The target is a bacterial Regulator of ribonuclease activity B domain-containing protein.

Target sequence: MIAKEILIEFFDETRKLKANGKARFDINKECRWSYFFTDVNRDKLAEAGRHLEEIGYEVRGFLDPSPDDECQTIFLRFDRVETHTPESLFERNASLYALADRFELDSYDGMDVGALDGP

Starting minibinder, the first template: MKIEVIKLPDGVILFEIDDDGEVQHAFLFAKKKSVFSFFENSLFNFEKYKDSSSVTLEELKELLK

A model of the two together, with the target as the first chain:
């Protein structure tokens, strides 16, 4: 699980960019947060995706590997428009790690923050 | 579009920067392996839909050393 100290650093680095006029969004405000589950089994990810929608996430789809890639990891993207602090994101991560374990997924790894109307 | 990387002891930050020099997306990954898989899959999907302009996988590996 990502340490809270790493989340603090993530927020600090992103805040520096906004403070310098170099970011399209303010991480301290309501943003579009994307989270990624991974597995090689697309059907397991799809099952988790249906549950994520039931509990209020917006499932955006799959990020598939090329057939030629050695690693055949698939990413499932799911979003929520919300405001985070390092503390609330740490708690969100704990929930998502537990959910990935429940569905026996390979991992929960990857998060993305951007503007509300971003892709 | 460009990608800037900040390597942390137990994580990787990626900034996706548009042609105006502004960050569109900030990513955080726990594992370098996830970054490489994410990037490879993103390139595959982006090339299918055009508008892909990012660091190569080789360049990303150098940045994360």
């Amino acid at each position: 699980m990502i340490a809270k100290e790493i989340l603090i650093e993530f927020f600090d680095e992103t805040r520096k960019l906004k403070a310098n006029g170099k970011a399209r969004f303010d991480i301290n405000k309501e943003c579009r947060w994307s989270y990624f589950f991974t597995d090689v089994n697309r059907d397991k990810l799809a099952e988790a995706g249906r549950h994520l929608e039931e509990i209020g996430y917006e499932v955006r789809g799959f990020l598939d590997p090329s057939p030629d890639d050695e690693c055949q990891t698939i990413f499932l993207r799911f979003d929520r428009v919300e405001t985070h602090t390092p503390e609330s994101l740490f708690e969100r991560n704990a929930s998502l790690y537990a959910l990935a374990d429940r569905f026996e997924l390979d991992s929960y790894d990857g998060m993305d923050v951007g503007a509300l109307d971003g892709p | 579009m460009k990608i800037e990387v900040i390597k942390l002891p137990d994580g990787v930050i990626l900034f996706e920067i548009d042609d105006d020099g502004e960050v569109q997306h900030a990513f955080l990954f726990a594992k370098k392996k996830s970054v490489f898989s994410f990037f490879e899959n993103s390139l595959f999907n982006f090339e299918k839909y055009k508008d892909s302009s990012s660091v190569t996988l080789e360049e990303l590996k150098e940045l994360l050393k």

All structures and outcomes here are computed predictions, not laboratory measurements.

Problem 1. Binder Ala26, in strand 3, touches target Phe10 and pairs backbones with target Val113. What does histidine in place of Ala26 do?

Solution. It is predicted to destabilize the complex greatly. The mutant has no reliable placement on the target, probably because a ring cannot fit where the strands pair.

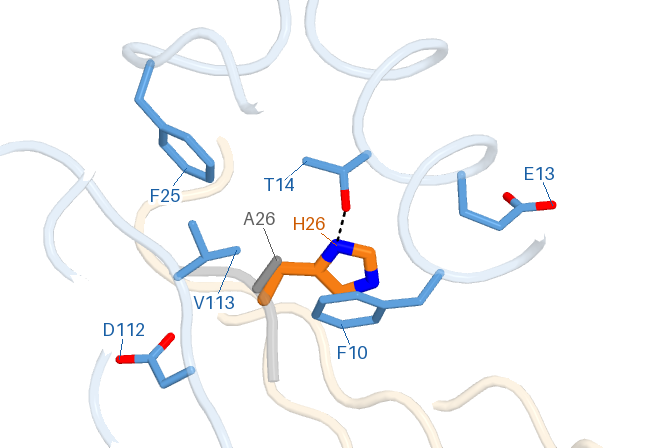
Histidine (orange) in place of Ala26 (gray), with target residues including Phe10 and Val113 in blue. Dashes in these pictures mark polar contacts in a single prediction; some don't hold up in repeat predictions, and the text doesn't count them.

Problem 2. Binder Glu40, in helix 1, lies near the like-charged target Asp69. How does aspartate in place of Glu40 fare?

Solution. Strong destabilization is predicted. Aspartate only grazes target Asp69, and the helix loses contacts with target Leu63 and Ser66. Shortening keeps the negative charge, but the size of the penalty is unexplained.

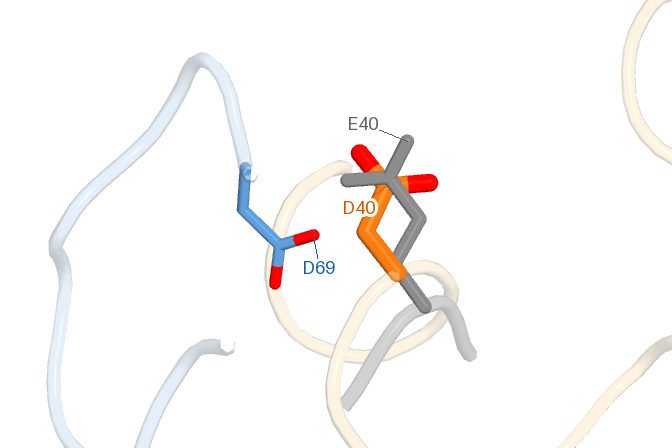
Aspartate in place of Glu40, with target Asp69.

Problem 3. Binder Phe38, in helix 1, rests against target Phe36, Leu63 and Phe75. What follows from leucine in place of Phe38?

Solution. This change is predicted to destabilize the complex severely. Leucine reaches only target Phe75, while binder Leu43 picks up the other partners. Spanning this hydrophobic patch seems to require an aromatic ring.

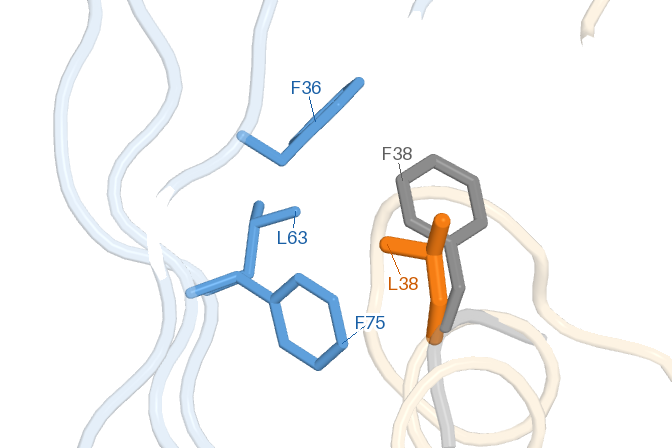
Leucine in place of Phe38, with target Phe36, Leu63 and Phe75.

Problem 4. Binder Ile6, in strand 1, leans on target Glu13. What about serine in place of Ile6?

Solution. The complex is predicted to be far less stable. No dependable arrangement emerges; perhaps small, polar serine removes bulk that supports both the binder's sheet and its contact with the target helix.

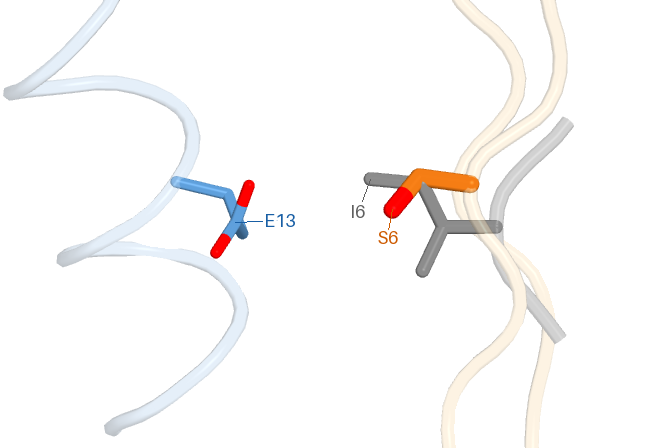
Serine in place of binder Ile6, with target Glu13.

Problem 5. Binder Asn41, in helix 1, hydrogen-bonds to the backbone of target Leu63 and Thr73 and touches target Asp64 and Pro65. What happens with leucine in place of Asn41?

Solution. The prediction is a large destabilization. Leucine finds no lasting partner and the binder shifts, presumably because a hydrocarbon side chain cannot supply the anchoring hydrogen bonds.

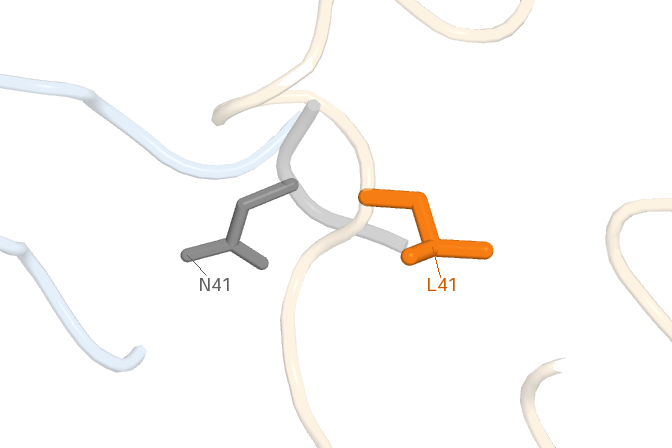
Leucine in place of Asn41, with the old binder overlaid on the new pose and no target residue near enough to draw.

Problem 6. Binder Leu8, in strand 1, meets target Ile6 and Glu9. How does phenylalanine in place of Leu8 compare?

Solution. It is predicted to destabilize the complex sharply. The ring keeps both partners, but binder Ile13 leaves target Glu13 and binder Leu28 leaves target Ile6, suggesting that extra bulk displaces neighbors.

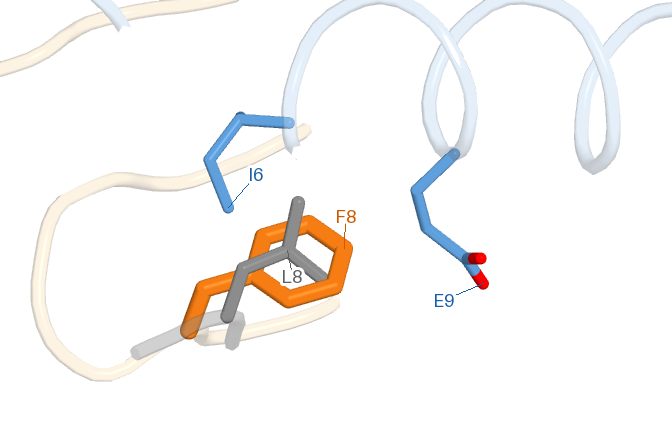
Phenylalanine in place of Leu8, with target Ile6 and Glu9.

Problem 7. Binder Lys31, in a loop, hydrogen-bonds through its backbone to target Asp109. What does glycine in place of Lys31 do?

Solution. Predicted stability falls steeply. The bond disappears, as does that from binder Ala30 to the same aspartate. Glycine's flexibility may loosen the loop, so even a backbone contact can depend on residue identity.

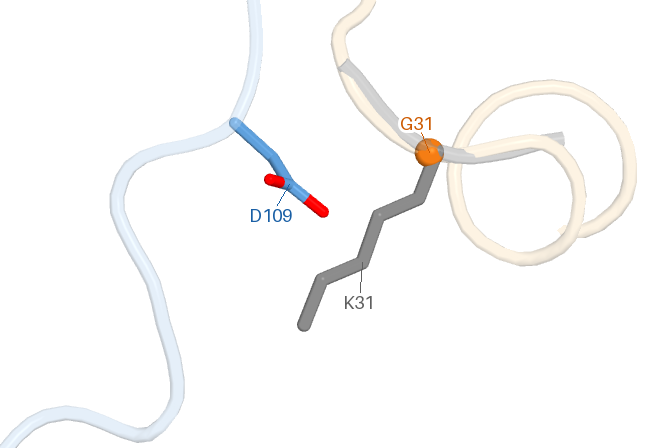
Glycine in place of Lys31, with target Asp109.

Problem 8. Binder Phe38 covers target Phe36, Leu63 and Phe75. What follows from tyrosine in place of Phe38?

Solution. The change is predicted to stabilize the complex, and this mutant becomes the template. Tyrosine keeps those partners, while binder Asp10, Phe27 and Phe46 newly reach target Ile6, Phe36 and Leu63, respectively. Binder Phe15 loses target Glu13 and Thr14. Keeping the ring while neighbors settle around the patch probably explains the gain.

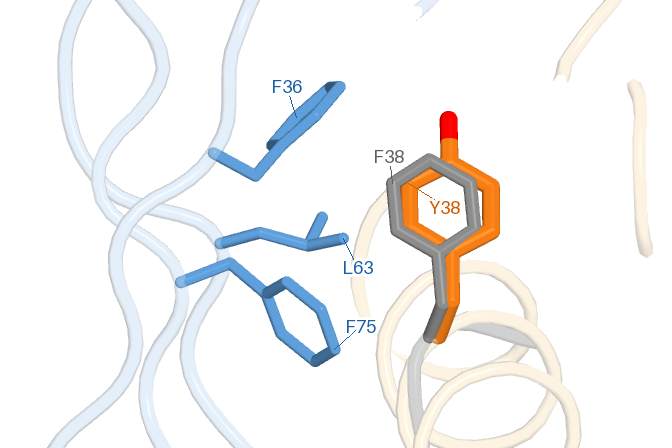
Tyrosine in place of Phe38, with target Phe36, Leu63 and Phe75.

Problem 9. Binder Lys48, in a loop, has no persistent target partner. How does isoleucine in place of Lys48 fare?

Solution. It is predicted to destabilize the complex greatly. Isoleucine also stays clear of the target, yet contacts shift elsewhere, with binder Tyr38 losing target Phe36. The effect appears indirect, and its cause is unclear.

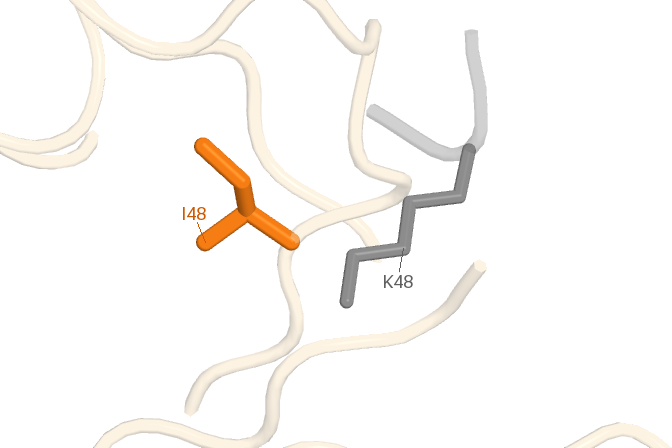
Isoleucine in place of Lys48, with the old binder overlaid on the new pose and no target residue near enough to draw.

Problem 10. Binder His25, in strand 3, hydrogen-bonds to target Asp112 and the backbone of target Pro119. What happens with arginine in place of His25?

Solution. Severe destabilization is predicted. Arginine forms a salt bridge with target Asp112 but approaches the positive target Arg77, and the binder loop's backbone bonds to target Asp109 vanish. These costs likely outweigh the bridge.

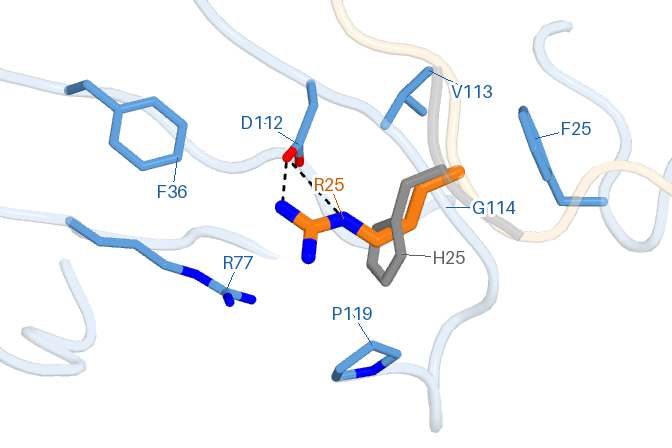
Arginine in place of His25, with target residues including Arg77, Asp112 and Pro119.

Problem 11. Binder Phe27, in strand 3, contacts target Phe36 and Asp112. What about leucine in place of Phe27?

Solution. Leucine is predicted to stabilize the complex and joins Tyr38 in the template. It touches only target Asp112; binder Phe15 regains target Glu13, while binder Asp10 slips from target Ile6. A smaller nonpolar group may fit more easily, though the contacts do not settle this.

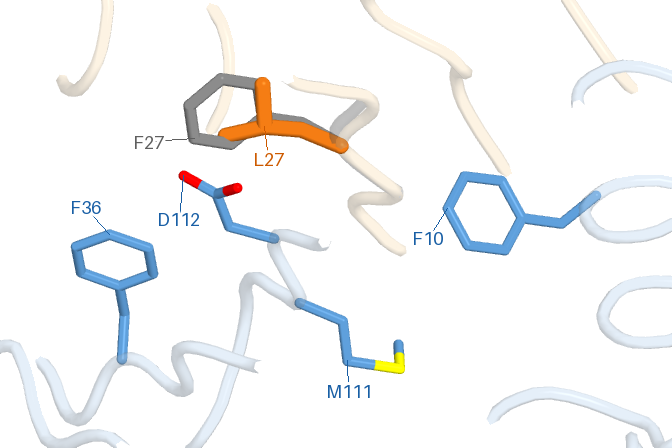
Leucine in place of Phe27, with target Phe10, Phe36, Met111 and Asp112.

Problem 12. Binder Ser34, in helix 1, hydrogen-bonds to target Asp109. How does threonine in place of Ser34 compare?

Solution. Predicted stability is essentially unchanged, so the template keeps serine. Threonine retains the bond and also touches target Phe75, suggesting that the shared hydroxyl matters more than the added methyl.

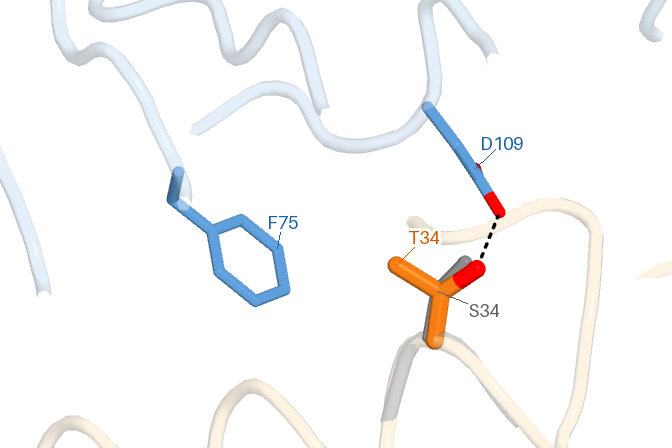
Threonine in place of Ser34, with target Phe75 and Asp109.

Problem 13. Binder Leu28, in strand 3, nestles among target Ile2, Ile6, Phe10 and Met111, pairing backbones with the last. What does tryptophan in place of Leu28 do?

Solution. It is predicted to destabilize the complex. Tryptophan keeps these contacts, but binder Leu8, Phe15 and Ala30 lose target Ile6, Glu13 and Ile2, respectively, as though the large ring pushes them away.

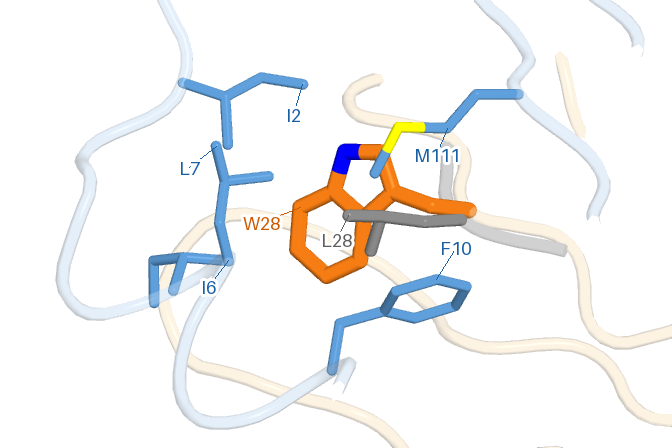
Tryptophan in place of Leu28, with target Ile2, Ile6, Leu7, Phe10 and Met111.

Problem 14. Binder Asp10, in a loop, just brushes target Ile6. What follows from serine in place of Asp10?

Solution. The change is predicted to be about neutral, and the template stands. Serine's contact is equally faint, so this position probably contributes little.

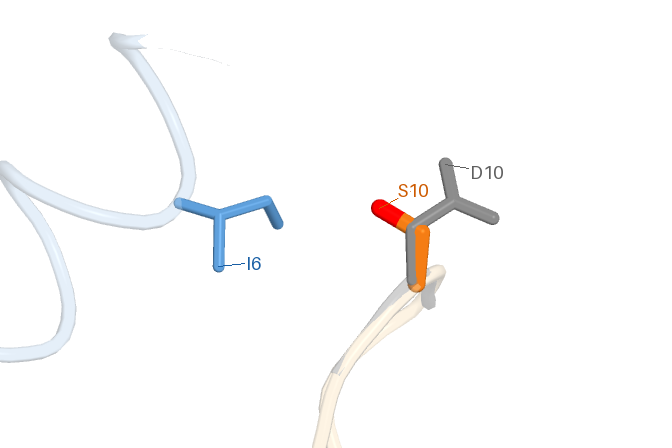
Serine in place of Asp10, with target Ile6.

Problem 15. Binder Glu47, in a loop, makes no lasting contact with the target. How does serine in place of Glu47 fare?

Solution. The complex is predicted to be about as stable as before, and glutamate stays. Serine likewise finds no partner, which probably explains the tolerance.

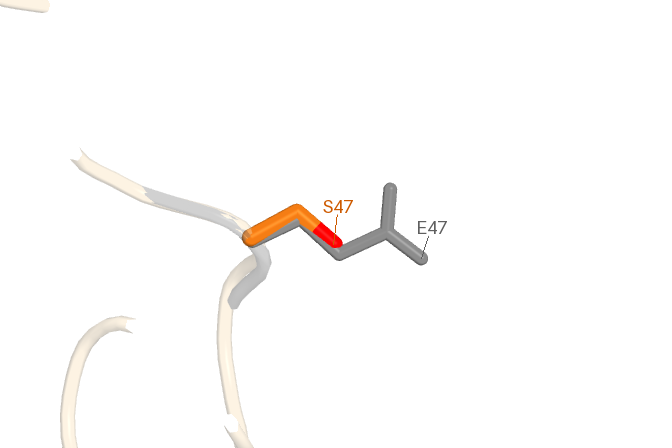
Serine in place of Glu47, with no target residue near enough to draw.

Problem 16. Binder Phe29, in strand 3, lies over target Asp109 and Gly110. What happens with tryptophan in place of Phe29?

Solution. This is predicted to destabilize the complex strongly. Tryptophan additionally reaches target Phe36 and Phe75, but the loop's hydrogen bonds to target Asp109 are rearranged or lost, and binder Glu40 nears the like-charged target Glu70. The bulk apparently disturbs more than it adds.

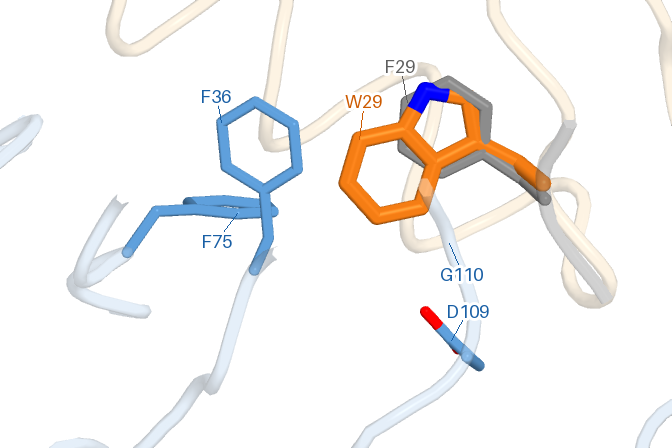
Tryptophan in place of Phe29, with target Phe36, Phe75, Asp109 and Gly110.

Problem 17. Binder Leu27, in strand 3, sits against target Asp112. What does aspartate in place of Leu27 do?

Solution. A large destabilization is predicted. The new aspartate and binder Glu16 both lie near target Asp112, which loses its hydrogen bond with binder His25. Repulsion between negative charges is the likely cause.

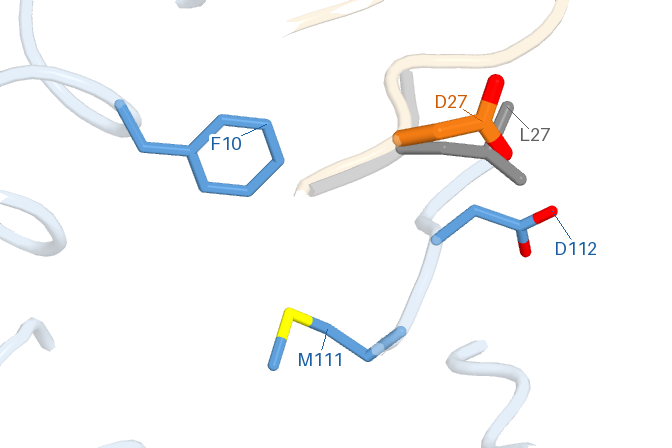
Aspartate in place of Leu27, with target Phe10, Met111 and Asp112.

The best design overall carries tyrosine in place of Phe38 and leucine in place of Phe27. Its interface is confidently modelled, and its complex is predicted to be far more stable than the starting one.

Final sequence: MKIEVIKLPDGVILFEIDDDGEVQHALLFAKKKSVFSYFENSLFNFEKYKDSSSVTLEELKELLK

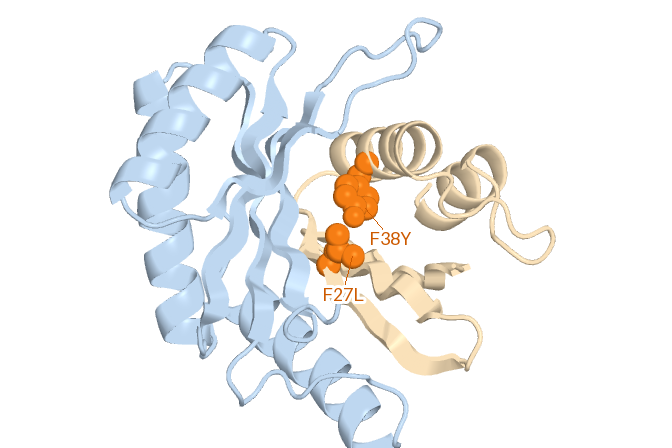
The whole final complex, with the target pale blue, the binder pale orange and the changed side chains, Leu27 and Tyr38, as orange spheres.

For this target, the predictions favor a binder whose strand 3 pairs with the backbone of target Met111 and Val113. That strand does best with histidine at 25, small alanine at 26, leucines at 27 and 28, and phenylalanine at 29. Binder helix 1 favors an aromatic ring at 38, preferably tyrosine, over target Phe36, Leu63 and Phe75, and asparagine at 41 to bond with the target backbone. A hydroxyl at binder position 34 and the loop backbone at 30 and 31 hold target Asp109, while aliphatic side chains at binder positions 6 and 8 meet the target helix.

The predictions disfavor extra bulk at binder positions 8, 26, 28 and 29, negative charge facing target Asp112, and arginine near target Arg77. They also argue against serine at binder position 6, glycine at 31, aspartate at 40 and isoleucine at 48. An added contact is rarely favored when it disturbs those around it.